A single tryptophan, the only one in the sequence shown, lay on the helical face of the target, an RNA polymerase sigma-32 factor-like protein from Ramlibacter tataouinensis. The binder was a 122-residue nanobody, varied by scripted substitutions. All structures and binding outcomes described here were computed, and none was measured.

Target sequence: MVRDQDDIAIAFSLWEQARKELAEAENRLYDRRKANTDPKALDVLDAEIAVLRVRADRLLGQAIEALREQANKLSGGQRRPDRPGKKN

Starting nanobody: QVQLQESGGGLVQAGDSLRLSCTTSGSLSSIFFVGWFRQAPGEEREFGASITNTGGTLYADSVKGRFTISRDNAKNTVYLQMNSLKAEDTAVYYCAAVRRSSSSSSSYDEYWGQGTQVTVSS

Numbering runs sequentially along each chain and follows no antibody scheme. In the starting model, the target's W15 met binder F32 of CDR1 and T52 of CDR2. Binder F33, V98 in CDR3 and framework residues F37, F47 and W112 covered a hydrophobic strip formed by target F12, L60, I64 and L67. Around it, the target's E16 paired with binder R100 and Y108, its R19 with binder N53, and its R68 with binder E44. Each variant was compared with the working design, the best obtained up to that point.

Predicted affinity after L58→R stood above that of the starting design. The CDR2 leucine had only grazed the target's I64, whereas arginine formed a salt bridge with target D57 and hydrogen-bonded to its backbone. A long cationic side chain apparently turned an underused position into a polar anchor, and this variant became the working design.

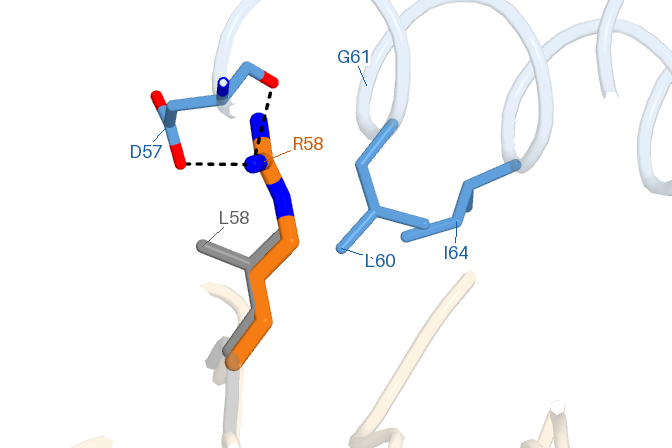
L58→R near target D57, L60, G61 and I64, with the old side chain gray, the new one orange and target residues blue. The close-ups each come from a single predicted structure, whose polar contacts are dashed; the text follows the consensus of the predictions, so the two can differ.

Following T54→D + R58→F, the modelled complex showed severely impaired binding. In CDR2, D54 formed a salt bridge with target R19, which threonine had scarcely reached, while F58 rested against target L60 and I64. These gains probably failed to repay the lost link to target D57, although the two effects could not be separated.

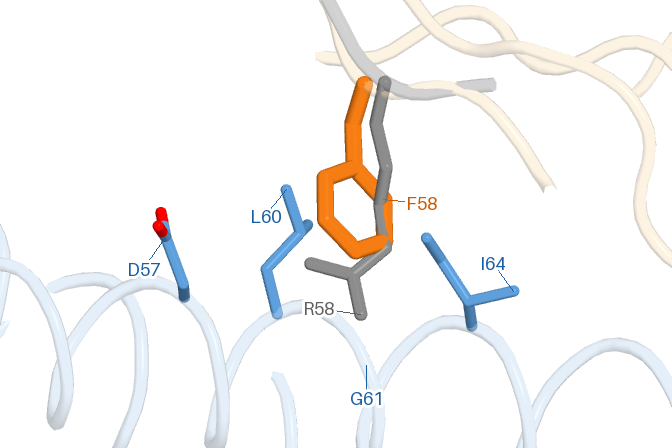
R58→F beside target D57, L60, G61 and I64.

The S50→I variant's predicted engagement with the target faded sharply. The serine had lain just within reach of target I64, and with isoleucine no reliable binding arrangement emerged. A bulky, branched side chain may not fit there, but no contacts were available to confirm this.

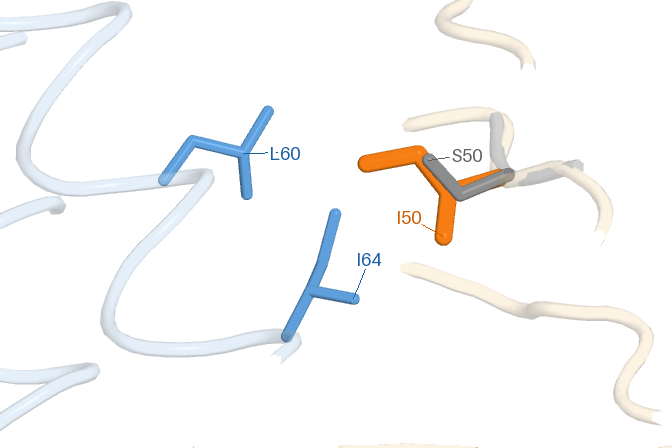
S50→I near target L60 and I64, with the variant overlaid on the earlier design's pose.

Weaker binding was computed for F33→L + Y108→S. Leucine kept target F12 and I64 but lost L60 and L67. Serine in CDR3 gave up the tyrosine's contacts with target F12 and S13 and its hydrogen bond to E16, merely brushing I8 and A9. The binder shifted, and its E110 and W112 lost interactions with target Q70. Removing both aromatic rings plausibly left the surface underfilled.

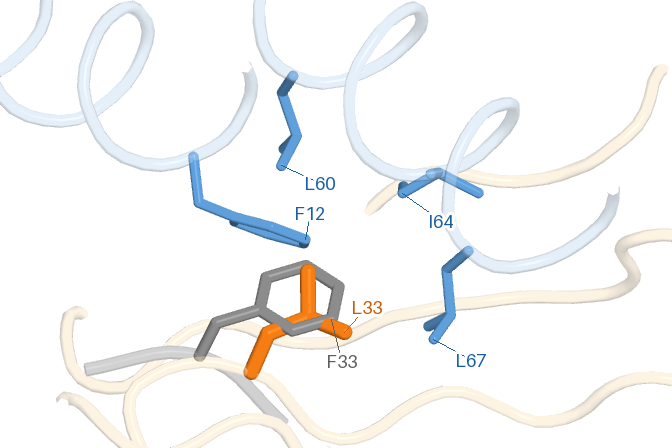
F33→L among target F12, L60, I64 and L67.

Expected affinity after V98→I was about level with that of the working design. Isoleucine met target F12 and L67 just as valine had. Its extra carbon brought no new partner, while binder F33 lost target L67 and binder E110 lost target I8 and its hydrogen bond to Q70. Valine was retained.

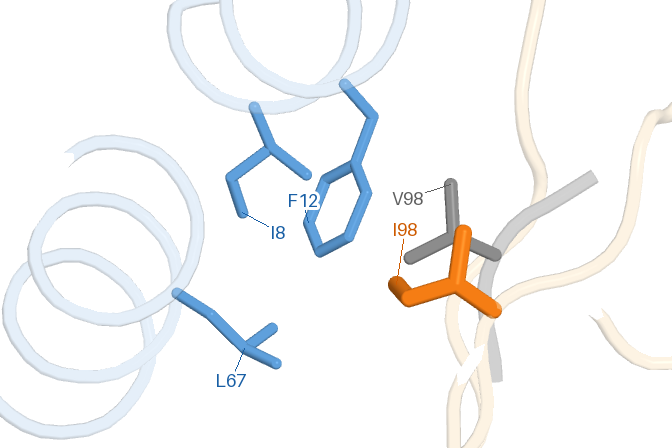
V98→I beside target I8, F12 and L67.

With T52→D + R58→D, the complex showed essentially unchanged binding in the model. D58 abandoned target D57 and lay against L60, while D52 kept target W15 and added a salt bridge to R19. Binder F32 also gained target E16 and R19, and binder F33 gained W15. These additions may have offset the lost anchor, but the pair was not adopted.

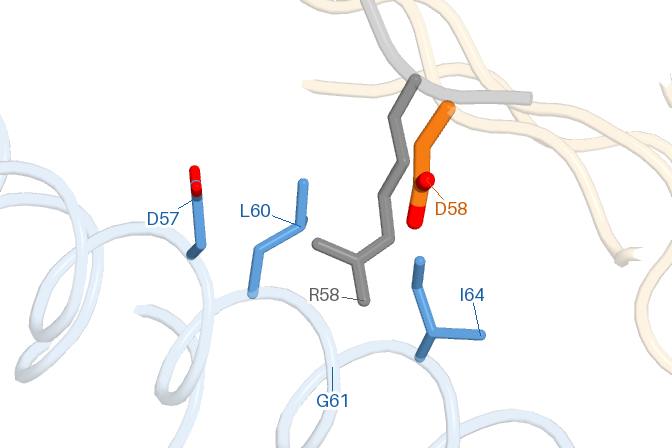
R58→D near target D57, L60, G61 and I64.

For T54→A + R58→N, predicted engagement declined. Alanine, like threonine, hardly reached target R19, and the shorter, neutral asparagine exchanged the bonds to target D57 for glancing contact with L60 and I64. Binder F32 picked up target E16, but this seemingly did not replace the salt bridge.

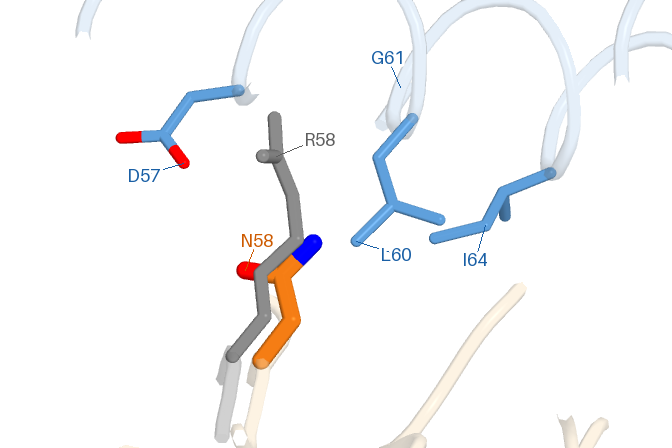
R58→N near target D57, L60, G61 and I64.

The calculation for R58→K + Y108→Q gave far weaker binding. No dependable pose was found, so the new side chains could not be assigned contacts. Lysine preserved the charge that had paired with target D57, but glutamine removed the ring lying over target A9, F12 and S13. Whether lysine alone could replace arginine remained unknown.

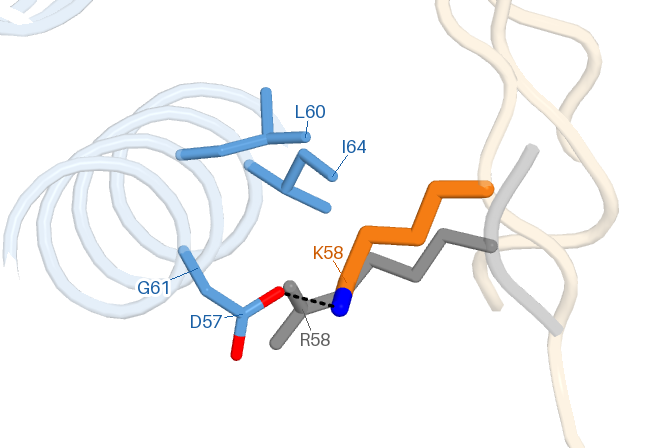
R58→K shown with target D57, L60, G61 and I64.

After R100→I, predicted affinity remained close to that of the working design. The CDR3 arginine had formed a salt bridge with target E16 but also sat near the like-charged K20. Isoleucine scarcely touched E16, which binder F32 now contacted. Attraction and repulsion may have been lost together, and arginine stayed.

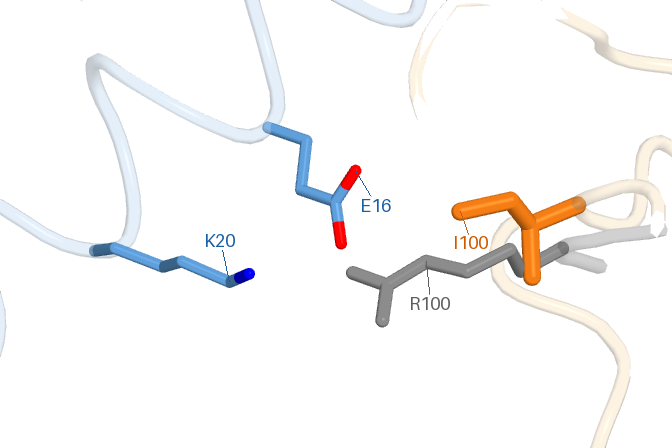
R100→I beside target E16 and K20.

Following S50→V + Y108→L, modelled binding was impaired. Valine made firmer contact with target I64 than serine had. Leucine covered target I8, A9 and F12 but lost S13 and, lacking a hydroxyl, the hydrogen bond to E16. Binder E110 and W112 again lost interactions with target Q70. Added hydrophobic contact thus appeared insufficient, though either substitution could have been responsible.

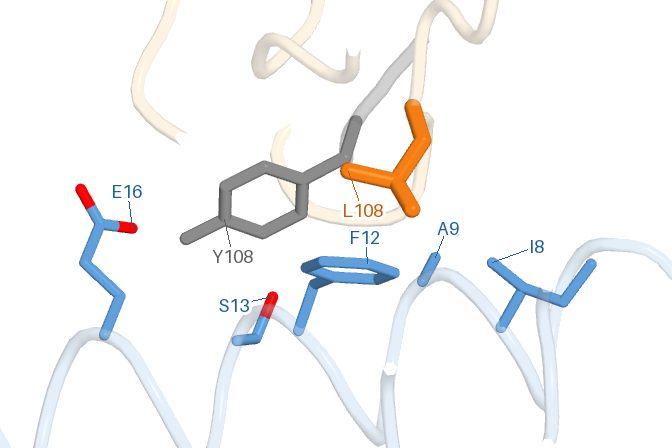
Y108→L among target I8, A9, F12, S13 and E16.

The V98→S variant's hold on the target was predicted to weaken. Serine retained target F12 but no longer reached L67, and binder E110 lost its close fit against target Q70. Although binder T54 gained a hydrogen bond to target R19, a small polar group seemed ill suited to this hydrophobic position.

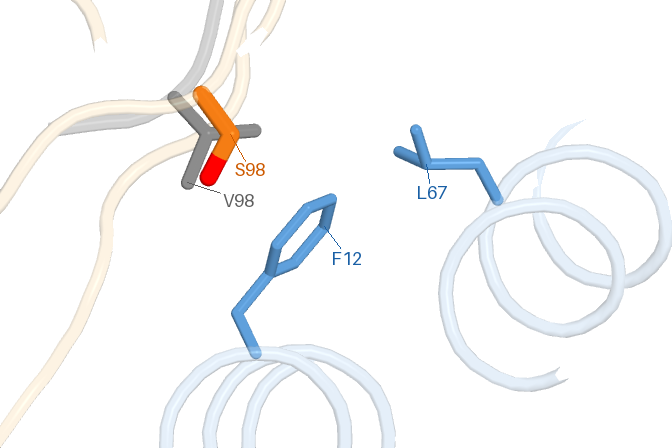
V98→S beside target F12 and L67.

Tighter binding was computed for F32→I + E110→P. Isoleucine kept target W15 and traded F12 for E16. Proline, in CDR3, kept target I8 but relinquished L67 and Q70, and binder T54 formed a hydrogen bond to target R19. The contacts did not clearly explain the gain; removing a charge beside hydrophobic residues or stiffening the loop might have helped. Both substitutions joined R58 in the working design.

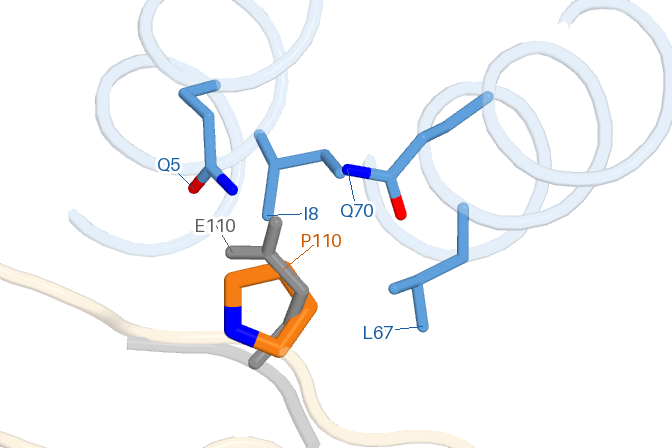
E110→P near target Q5, I8, L67 and Q70.

Predicted affinity after R100→K + S106→G stood level with that of the new working design. Lysine reproduced the arginine's close contact and salt bridge with target E16. Glycine gave up only a marginal CDR3 contact with target A9, and binder I32 lost target W15. The exchanges appeared conservative and were not kept.

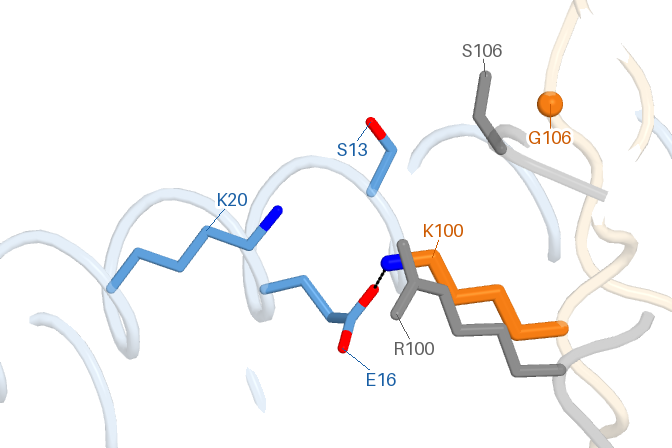
R100→K + S106→G near target S13, E16 and K20.

With R100→Y + Y108→N, the modelled complex bound less well. Y100 lay against target E16 without a salt bridge, and N108 kept only target A9, losing F12, S13 and E16. Target L67 passed from binder V98 to P110. Since position 100 had previously tolerated losing its charge, the missing ring at 108 was the likelier cause.

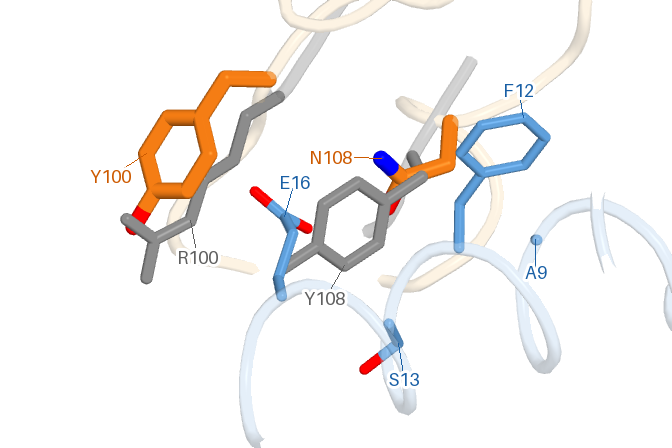
R100→Y + Y108→N beside target A9, F12, S13 and E16.

The S106→Q variant's predicted engagement held steady. Serine had only skimmed target A9, and the longer glutamine found no lasting partner. The position seemed peripheral, and serine remained.

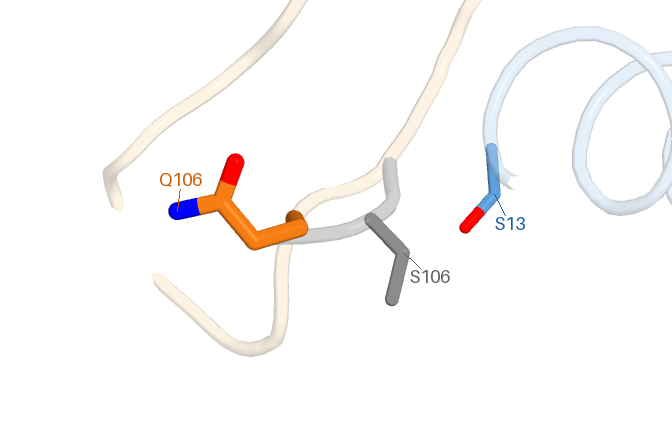
S106→Q near target S13.

For T52→R + S106→G, computed binding was weaker. Arginine maintained contact with target W15 but brought a positive charge close to target R19, which lost its hydrogen bonds from binder N53 and T54. Binder R58 gained target L60, and glycine, like serine, only brushed target A9. As G106 had been tolerated in another pairing, repulsion at position 52 was the more plausible explanation.

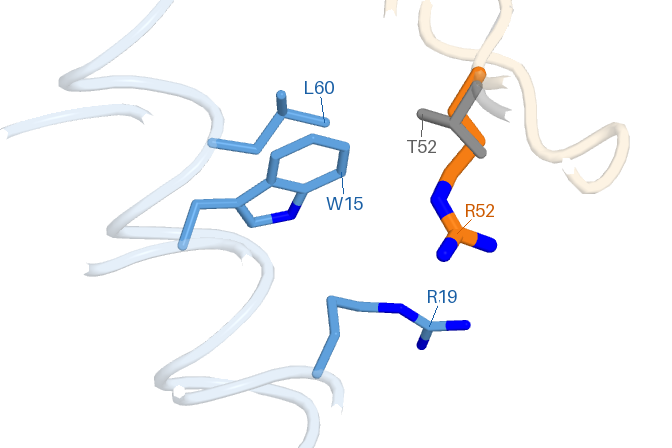
T52→R among target W15, R19 and L60.

Expected affinity after P110→N roughly matched that of the working design. Asparagine kept target I8 and restored contact with L67 and a hydrogen bond to Q70. Proline was retained, but its rigid ring appeared dispensable, since another uncharged residue served about equally well.

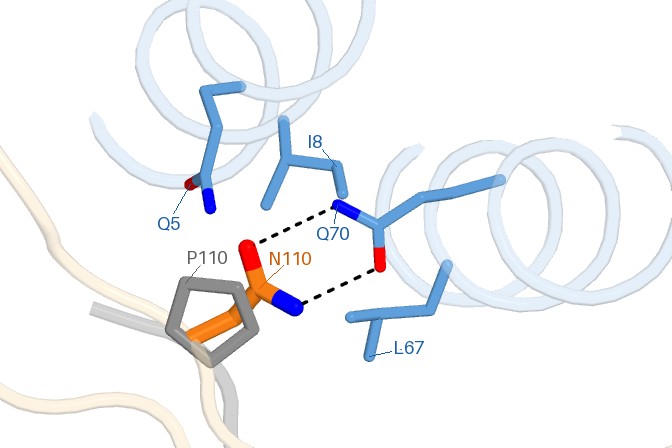
P110→N near target Q5, I8, L67 and Q70.

Following F33→Y, predicted binding was little changed. Tyrosine covered target F12, L60, I64 and L67 as phenylalanine had, and its hydroxyl found no bonding partner on the target. The shared ring presumably did the work, and phenylalanine stayed.

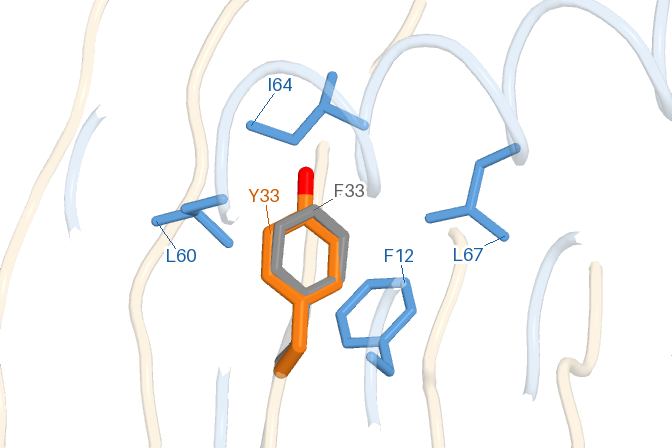
F33→Y among target F12, L60, I64 and L67.

Engagement of the V98→Y + Y108→N variant was predicted to remain about the same. N108 had no persistent contact with the target, but Y98 kept target F12 and exchanged L67 for I8. Binder P110 gained target L67 and Q70, while binder R45 lost its backbone hydrogen bond to target R68. The new ring may have compensated for the one removed, as the other variants lacking Y108 had all fared worse. The pair was not adopted.

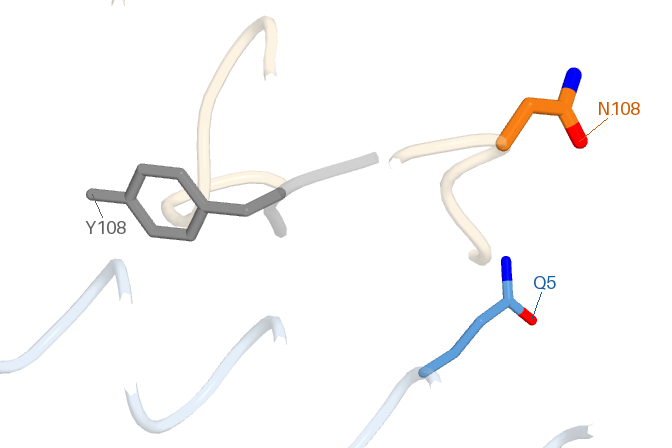
Y108→N near target Q5, with the old binder overlaid on the new pose.

The best design overall therefore carried F32→I + L58→R + E110→P. Its interface was modelled with confidence, and its predicted binding was far better than that of the start.

Final nanobody: QVQLQESGGGLVQAGDSLRLSCTTSGSLSSIIFVGWFRQAPGEEREFGASITNTGGTRYADSVKGRFTISRDNAKNTVYLQMNSLKAEDTAVYYCAAVRRSSSSSSSYDPYWGQGTQVTVSS

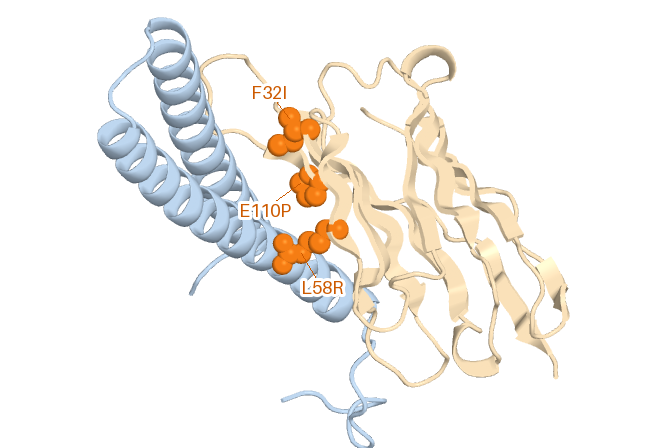
The final complex, with the target pale blue, the binder pale orange and side chains differing from the start as orange spheres.

Taken together, the predictions favored a hydrophobic center with matched charges at its rim. Over target F12, L60, I64 and L67, they favored an aromatic ring at binder position 33 and valine or isoleucine at 98. Tyrosine at 108 suited target A9, F12, S13 and E16, and its loss was tolerated only alongside tyrosine at 98. Binder framework residues F37, F47 and W112 completed the hydrophobic cover, with E44 and R45 holding target R68 and N72, although none of these was varied.

At the rim, the models favored binder R58 opposite target D57, and hydrogen-bonding N53 and T54 beside target R19; aspartates at 52 and 58 together offered a comparable alternative. Isoleucine at 32 was favored jointly with proline at 110, where asparagine also served, while positions 100 and 106 were permissive. The predictions argued against branched bulk at 50, serine at 98, a positive charge at 52 near target R19, and removing aromatic cover from target F12 without replacing it.